Designing a nanobody against a Paenibacillus response regulator

The target is a response regulator from Paenibacillus, possibly just one domain of it. The site spans a stretch of beta strand and the helices and loops beside it.

Target sequence: MDTILVVTDDSEIQDVFHAYLRNEGYFVIKVADGLETLNLVKSISFELVILDIQMLRTDSIQACIKIWKMSDTPMVLIKDLSKKT

Starting nanobody: QVQLVESGGGSVQAGGSLRLSCAASGSLFRYLTFGWFRQAPGKEREGVAALSAYYGNTYYADSVKGRFTVSLDNAKNTVYLQMNSLKPEDTALYYCAADGNVGRVSLDPSKYEYWGQGTQVTVSA

The two are predicted to dock like this:
């Protein structure tokens, strides 16, 4: 079963992507920490990484660069302009 | 895909103890968050305890805090619920649930994709 990583701290975004991707037959792992994404990519062979750029911090940006350099894994960047409470 | 199988249910007198087990299939065990839920006849399913396999953090419903302990054994891909000082109101069908969310523990059943079949716990007065 192909596995997709969704990286966002927004639980509603997590739920939307989970439902859609599960319906398409993927196993979905969700994480809220951009730095942990690097550890997960080292341990699991993902078919795709979906990354919410709104949650990225300076240290998370460096983790994303490392993932991009070390892996042929496709990455999709998303931006949610909605307000957070 | 994750399959969950609960075991360890049974009948016990009030004040007794039981340990429930939840065996999880698959190679992604340590990236899952687990929850224990229960449902008594005529009532809604309620969260009891949750645990992140990745971070080890836990969360408990107030009604079981101090009496129930959730734990895991990574080598056996198994999550446990130790239930002490059992009361008749703990009588329910107990479910193990899991989700591919790293670190976010929750007692909300809508946050869990994978469910076991349940194991019955009966506590007599």
């Amino acid at each position: 079963m192909d596995t997709i990583l969704v990286v966002t701290d927004d639980s509603e975004i997590q739920d939307v992507f989970h439902a859609y991707l599960r319906n398409e037959g993927y196993f979905v792992i969700k994480v809220a920490d951009g730095l942990e994404t690097l550890n997960l990519v080292k341990s699991i062979s993902f078919e795709l990484v979906i990354l919410d750029i709104q949650m990225l911090r300076t240290d998370s940006i460096q983790a994303c660069i490392k993932i991009w350099k070390m892996s042929d894994t496709p990455m999709v960047l998303i931006k949610d302009l909605s307000k957070k409470t | 895909q994750v399959q969950l199988v609960e075991s360890g249910g049974g009948s016990v007198q009030a004040g007794g103890s039981l340990r429930l087990s939840c065996a999880a299939s698959g190679s992604l065990f340590r990236y899952l968050t687990f929850g224990w839920f229960r449902q008594a006849p005529g009532k809604e399913r309620e969260g009891v305890a949750a645990l992140s396999a990745y971070y080890g953090n836990t969360y408990y419903a107030d009604s079981v805090k101090g009496r129930f302990t959730v734990s895991l054994d990574n080598a056996k891909n198994t999550v446990y619920l130790q239930m002490n000082s059992l009361k008749p109101e703990d009588t329910a069908l107990y479910y193990c649930a899991a989700d591919g969310n790293v670190g976010r523990v929750s007692l909300d059943p809508s946050k869990y994709e994978y469910w076991g079949q349940g194991t019955q716990v009966t506590v007599s007065a």

All structures and outcomes here come from modelling, not from experiment. Numbering runs sequentially along each chain rather than by an antibody scheme, and residues are the nanobody's unless marked as the target's. Each variant is built from and compared with the reference, the best design so far.

1. Problem: Is the Tyr54→Gly + Val102→Gly variant predicted to bind worse than the starting reference? Solution: Yes, far worse, and it has no reliable placement on the target. In the reference, CDR2's Tyr54 hydrogen-bonds to target Glu36, while CDR3's Val102 rests against target Val31 and Leu40 and pairs its backbone with target Lys30. Glycine removes both side chains and may also loosen the loops.

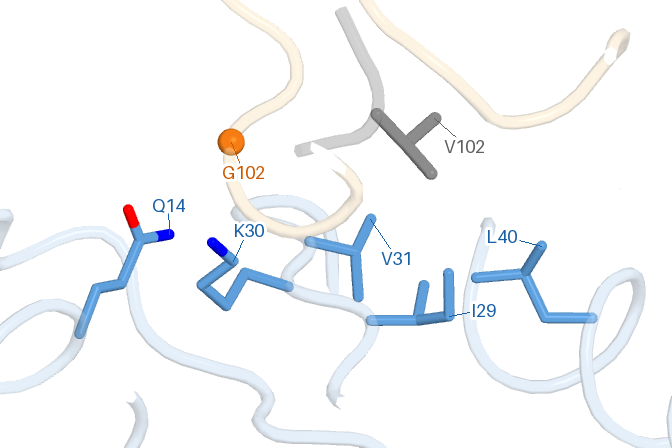
Val102→Gly, laid onto the reference's pose near target Lys30, Val31 and Leu40, with the old side chain gray, the new residue orange and the target blue. Throughout, dashed lines are the polar contacts of just the one model drawn; the text follows the consensus of the predictions, so the two can differ.

2. Problem: Would Leu28→Ile + Arg30→Tyr + Asn101→Arg be worth keeping? Solution: No, predicted binding declines sharply, and the pose becomes uncertain. In the reference's CDR1, Leu28 touches target Phe27 and Ile44, while Arg30 has no steady partner. CDR3's Asn101 hydrogen-bonds to target Gln14 and lies against target Lys30, whose positive charge might repel an arginine.

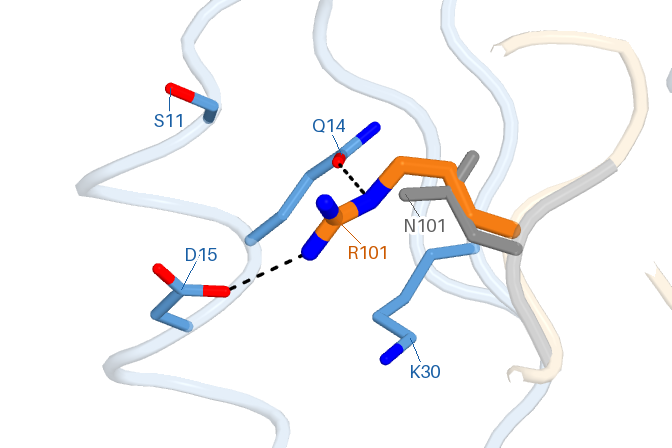
Asn101→Arg near target Gln14, Asp15 and Lys30.

3. Problem: Would Tyr55→Arg + Gly100→Phe be expected to raise or lower binding? Solution: Raise it, most likely, and this variant becomes the reference. Position 100 in CDR3 keeps its backbone hydrogen bond to target Lys30 and now lays a ring across target Phe27 and Ile29, while Leu28 and Tyr114 lose touch with that Phe27. In CDR2, Arg55 only grazes target Asp33 and Glu36, as tyrosine did. Covering the hydrophobic patch is the likelier benefit, though neither substitution is tested alone.

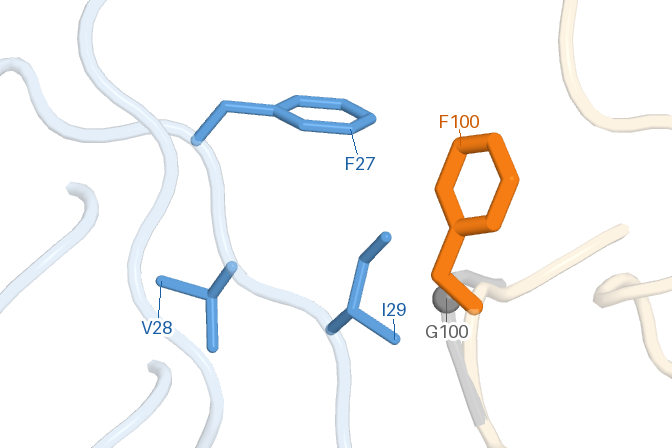
Gly100→Phe near target Phe27, Val28 and Ile29.

4. Problem: Does Leu28→Val + Tyr54→Leu + Asn101→Asp sacrifice binding strength? Solution: Yes, heavily in the prediction, and no dependable complex emerges. Valine shortens the side chain that reaches target Ile44, leucine replaces the ring against target Glu36, and aspartate cannot donate a side-chain hydrogen bond to target Gln14. Any of these could contribute.

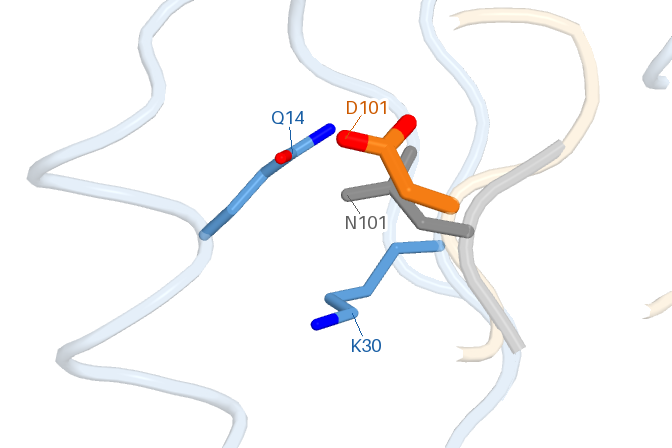
Asn101→Asp near target Gln14 and Lys30.

5. Problem: Is Val102→Tyr + Glu113→Asp predicted to bind worse than the reference? Solution: Yes, much worse, with no settled pose. Tyrosine may be too bulky for valine's place against target Val31 and Leu40. Glu113 in CDR3 hydrogen-bonds to target His18 and forms a salt bridge with target Arg22; aspartate offers the same charge with less reach.

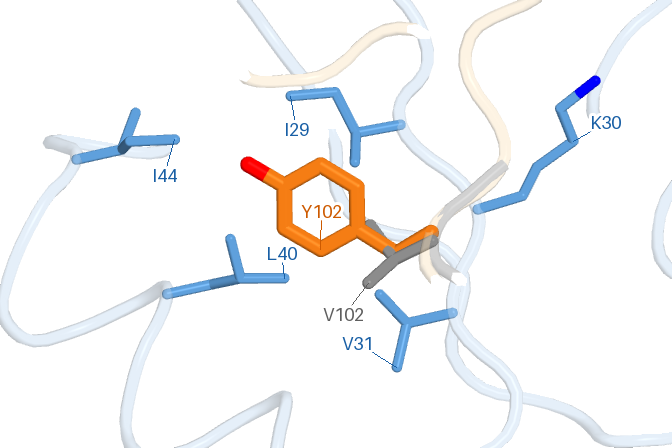
Val102→Tyr near target Lys30, Val31 and Leu40.

6. Problem: If Leu32→Gln + Asn101→Gln were adopted, would they be worth keeping? Solution: Yes, predicted binding improves, and this becomes the reference. Position 32 in CDR1 has no steady target contact before or after. Gln101 offers the same neutral amide as asparagine and likewise meets target Gln14 and Lys30, while CDR3's Lys111 stops resting against target Asp15. These contacts do not explain the gain.

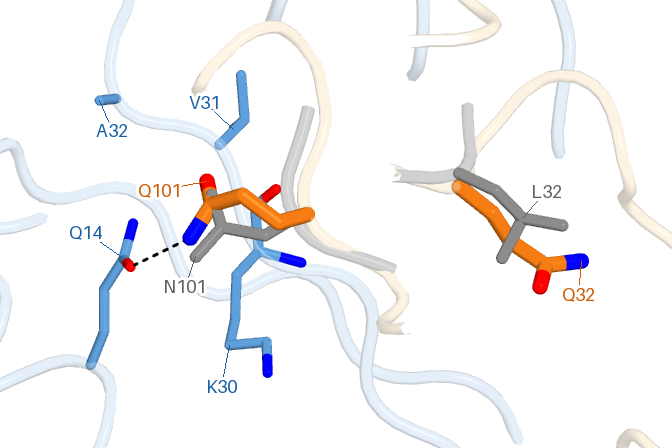
Asn101→Gln + Leu32→Gln, with target Gln14, Lys30, Val31 and Ala32.

7. Problem: Would Leu28→Tyr + Tyr31→Phe be expected to raise or lower binding? Solution: Lower it greatly, and the placement becomes doubtful. In the reference, Leu28 again touches target Phe27, and its CDR1 neighbor Tyr31 covers target Leu40 and Ile44. Phenylalanine removes only a hydroxyl, so crowding by the larger Tyr28 is a plausible suspect.

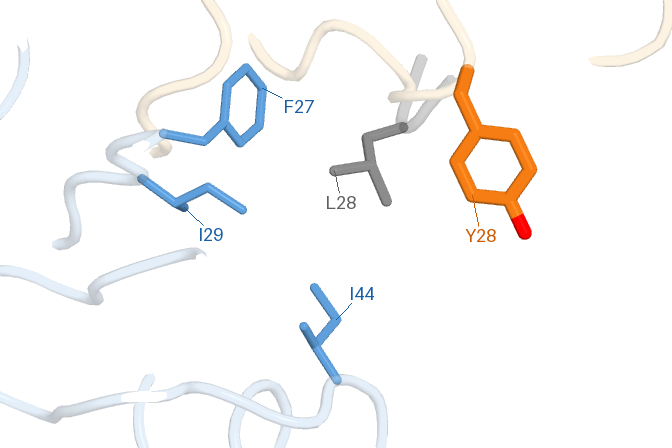
Leu28→Tyr, laid onto the reference's pose near target Phe27, Ile29 and Ile44.

8. Problem: Does Leu28→Met + Tyr54→Pro + Phe100→Asn sacrifice binding strength? Solution: Yes, the predicted loss is large. Position 28 shifts from target Phe27 to Ile29, and Pro54 loses touch with target Glu36. Asn100 keeps the backbone bond to target Lys30 and adds a hydrogen bond to target Val28's backbone, but gives up the ring's contact with target Phe27 and Ile29. The polar bond seems insufficient to offset these losses.

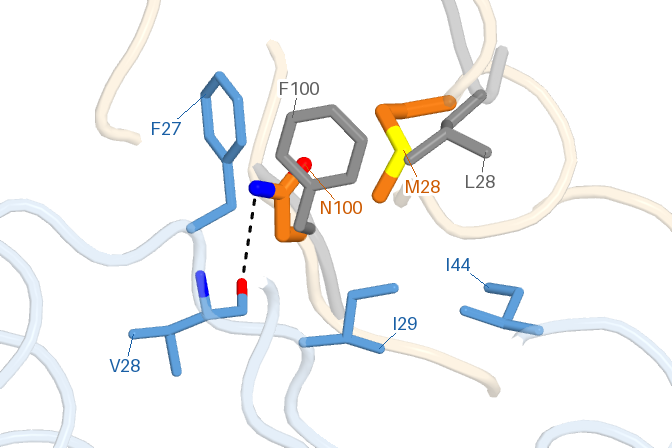
Phe100→Asn + Leu28→Met near target Phe27, Val28 and Ile29.

9. Problem: Is Gln101→His + Arg104→Glu + Glu113→His, all in CDR3, predicted to bind worse? Solution: Yes, far worse. His101 loses the hydrogen bond to target Gln14, and Glu104 loses arginine's bond to target Asp9's backbone. His113 still bonds to target His18 but forfeits the salt bridge with target Arg22. Tyr54 gains a hydrogen bond to target Glu36, while Arg55 loses the salt bridge it makes there in the reference. The broad loss of polar pairings probably explains the decline.

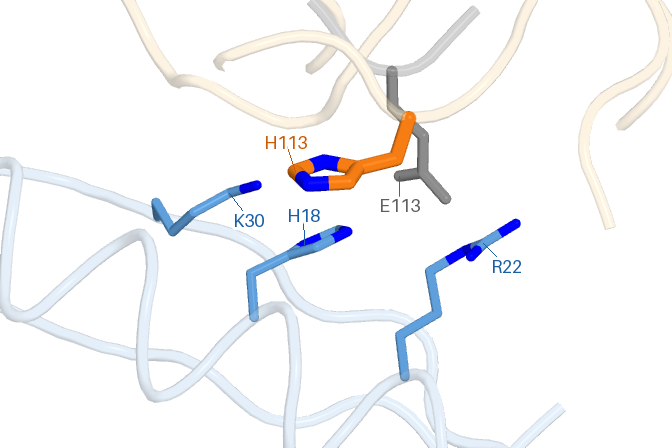
Glu113→His near target His18, Arg22 and Lys30.

10. Problem: Would Tyr31→Arg + Gln101→Tyr + Arg104→Gln be worth keeping? Solution: No, modelled binding declines steeply. Arg31 preserves contact with target Leu40 and Ile44 and adds a hydrogen bond to target Ser43. Tyr101 drops the bond to target Gln14, which Gln104 takes up while leaving target Asp9. Lys111 and Glu113 also settle against target Asp15 and Arg22, respectively. With so much contact retained, the size of the drop is unexplained.

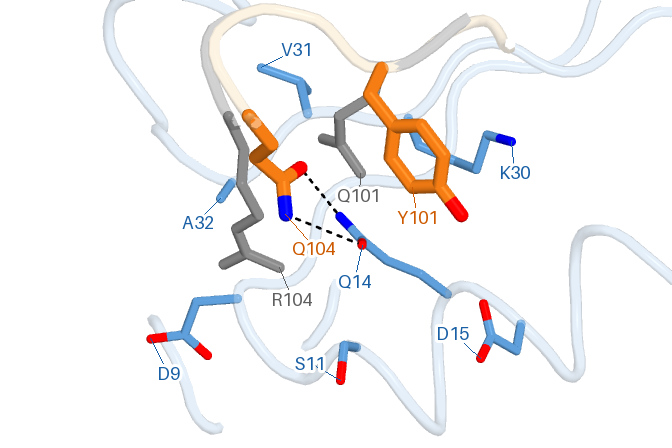
Arg104→Gln + Gln101→Tyr near target Asp9, Gln14 and Lys30.

11. Problem: Would Arg55→Lys + Phe100→Val + Arg104→Tyr be expected to raise or lower binding? Solution: Lower it, by a wide margin, leaving no trustworthy pose. Lysine keeps the charge that pairs with target Glu36, but valine offers less surface to target Phe27 and Ile29, and tyrosine may not reproduce arginine's bond to target Asp9.

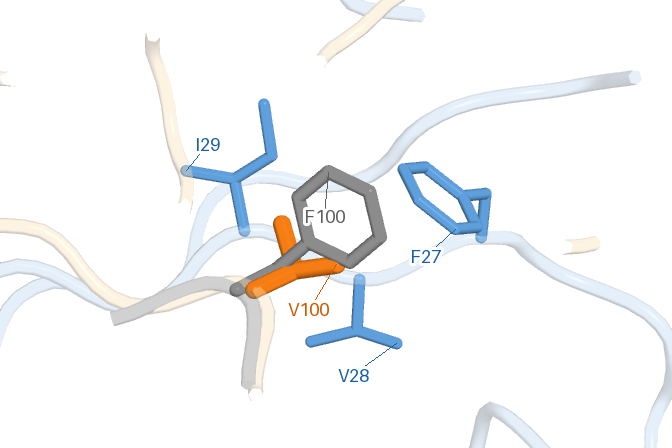
Phe100→Val near target Phe27, Val28 and Ile29.

12. Problem: Does Gln101→Met + Glu113→Asp sacrifice binding strength? Solution: Yes, a great deal in the model. Asp113 retains the links to target His18 and Arg22. Met101, lacking an amide, loses the bond to target Gln14 and only brushes target Lys30, and Arg104 lets go of target Asp9. This points toward methionine without clearing aspartate.

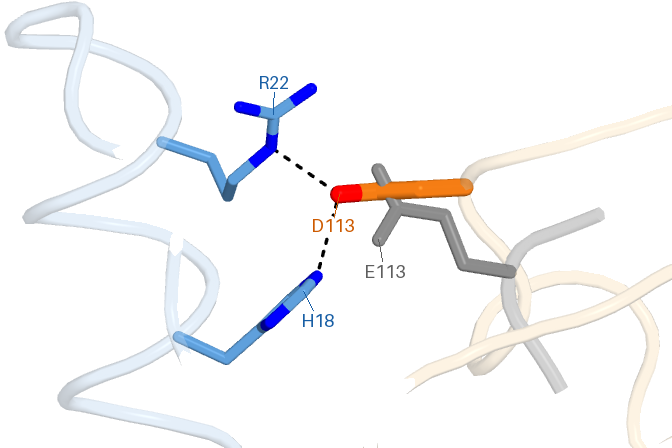
Glu113→Asp near target His18 and Arg22.

13. Problem: Is Leu28→Ile + Val102→Pro predicted to bind worse than the reference? Solution: Yes, far worse, and the model cannot place it with confidence. Proline lacks a backbone NH and restricts the chain, which could disrupt position 102's pairing with target Lys30. Isoleucine also reshapes the side chain facing target Phe27.

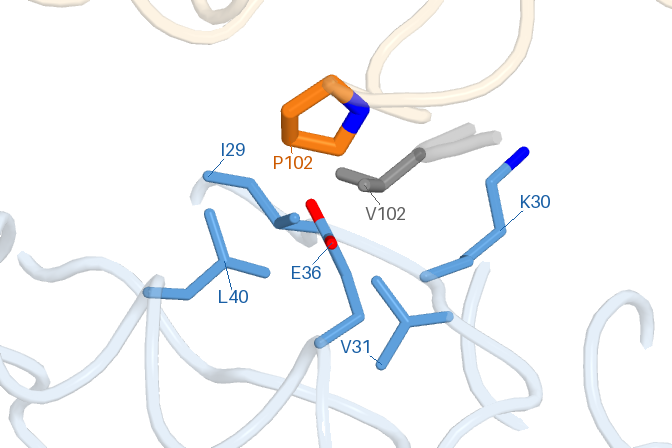
Val102→Pro near target Lys30, Val31 and Leu40.

14. Problem: Would Tyr31→Leu + Phe100→Tyr be worth keeping? Solution: Not especially; predicted binding barely changes, so the reference stays. Leu31 covers target Leu40 and Ile44 as tyrosine did, suggesting that no ring is required there. Tyr100 loses target Phe27 but keeps its contact with target Ile29 and its backbone bond to target Lys30.

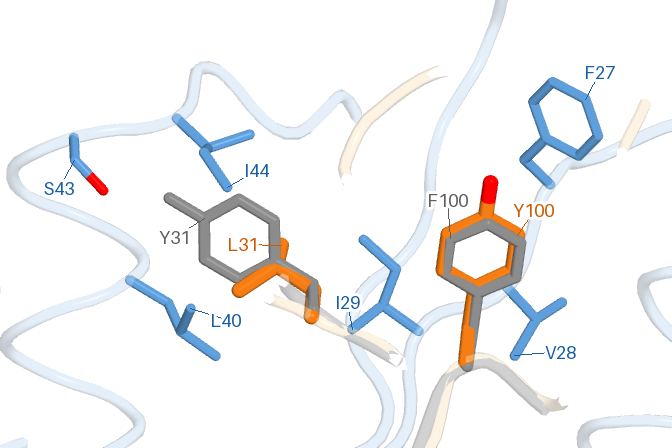
Phe100→Tyr + Tyr31→Leu near target Phe27, Ile29, Leu40 and Ile44.

15. Problem: Would Tyr54→Phe + Arg55→Phe + Asp99→Gly be expected to raise or lower binding? Solution: Lower it severely, with the pose left unresolved. Two nonpolar rings replace the residues facing target Glu36, removing the charge for Arg55's salt bridge. Glycine likewise removes the acid by which CDR3's Asp99 pairs with target Lys30. Losing this charge complementarity is a likely cause.

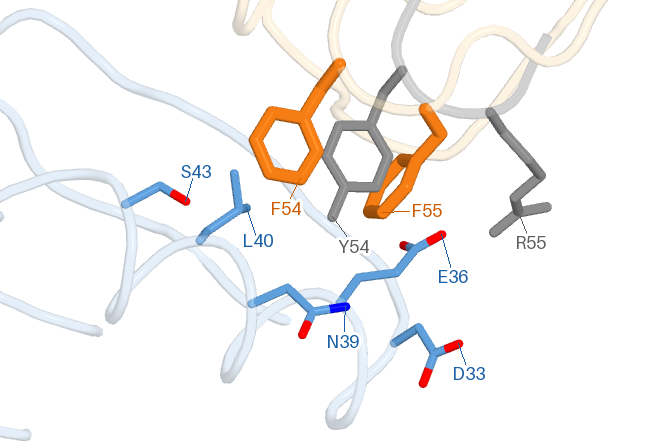
Arg55→Phe + Tyr54→Phe near target Asp33, Glu36 and Leu40.

16. Problem: Does Tyr54→Met + Asp99→Ser sacrifice binding strength? Solution: Yes, predicted strength falls sharply. Met54 scarcely reaches target Glu36, and Ser99 offers target Lys30 a hydrogen bond in place of a salt bridge. Glu113 swings toward that lysine, giving up its salt bridge with target Arg22 and its hydrogen bond to target His18. Asp99 may therefore help keep Glu113 with its usual partners.

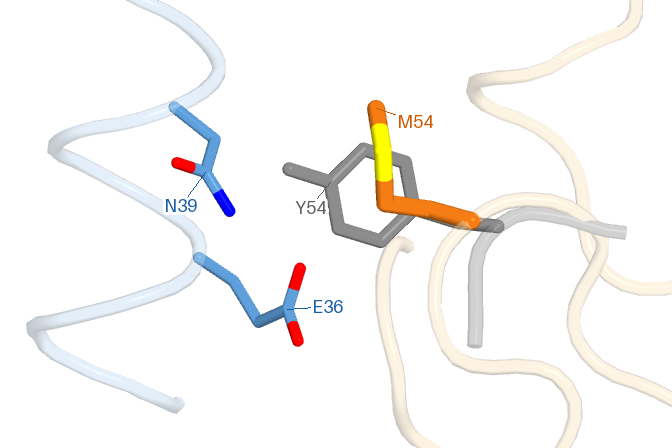
Tyr54→Met near target Glu36 and Asn39.

17. Problem: Is Phe100→Ile + Tyr114→Asn predicted to bind worse than the reference? Solution: Yes, much worse, and no convincing pose is found. Isoleucine is hydrophobic, but its branched shape may fit target Phe27 and Ile29 less well than a flat ring. Asparagine may also be too short for the hydrogen bond that CDR3's Tyr114 makes to target Arg22.

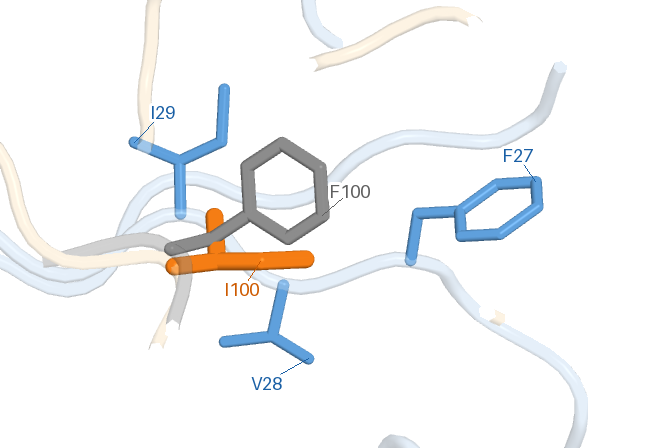
Phe100→Ile near target Phe27, Val28 and Ile29.

18. Problem: Would Tyr31→Asp + Ser52→Ala + Tyr54→Ser be worth keeping? Solution: Yes, predicted binding improves, and this becomes the reference. Asp31 retains target Leu40 but releases target Ile44, and position 52 in CDR2 remains without a steady partner. Ser54 hydrogen-bonds to target Glu36 where the ring only leaned on it. Val102 gains contact with that glutamate, and Glu113 nestles against target Arg22. Smaller side chains may allow closer seating, though no substitution can be credited alone.

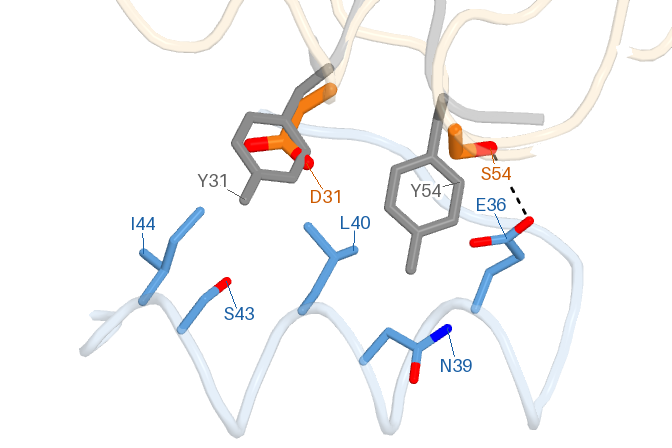
Tyr31→Asp + Tyr54→Ser near target Glu36, Leu40 and Ile44.

Variant 18 is the best overall, with a confidently modelled interface and far better predicted binding than the start. It carries Tyr31→Asp + Leu32→Gln + Ser52→Ala + Tyr54→Ser + Tyr55→Arg + Gly100→Phe + Asn101→Gln.

Final nanobody: QVQLVESGGGSVQAGGSLRLSCAASGSLFRDQTFGWFRQAPGKEREGVAALAASRGNTYYADSVKGRFTVSLDNAKNTVYLQMNSLKPEDTALYYCAADFQVGRVSLDPSKYEYWGQGTQVTVSA

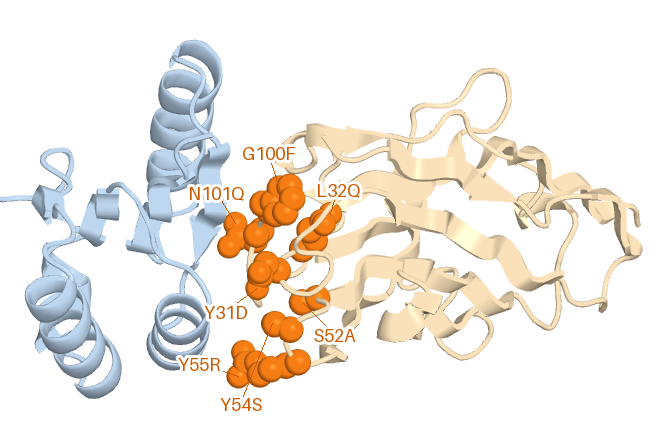
The final complex, with the target pale blue, the nanobody pale orange and side chains that differ from the start as orange spheres.

The predictions favor a CDR3 whose backbone pairs with target Lys30 at positions 100 and 102. They prefer an aromatic ring at 100 over target Ile29, a neutral amide at 101 for target Gln14, and valine at 102 against target Val31 and Leu40. Around this core, the favored charge pairs are Asp99 with target Lys30, Glu113 with target Arg22, Lys111 with target Asp15 and Arg55 with target Glu36. Ser54, Arg104 and Tyr114 add hydrogen bonds, and Leu28 meets target Phe27, while position 31 accepts tyrosine, leucine or aspartate.

Because the substitutions all come in groups, the cautions are inferences. The predictions argue against replacing Leu28 or Val102, putting asparagine or a beta-branched residue at 100, abandoning the amide at 101, or removing the acid at 99 or 113.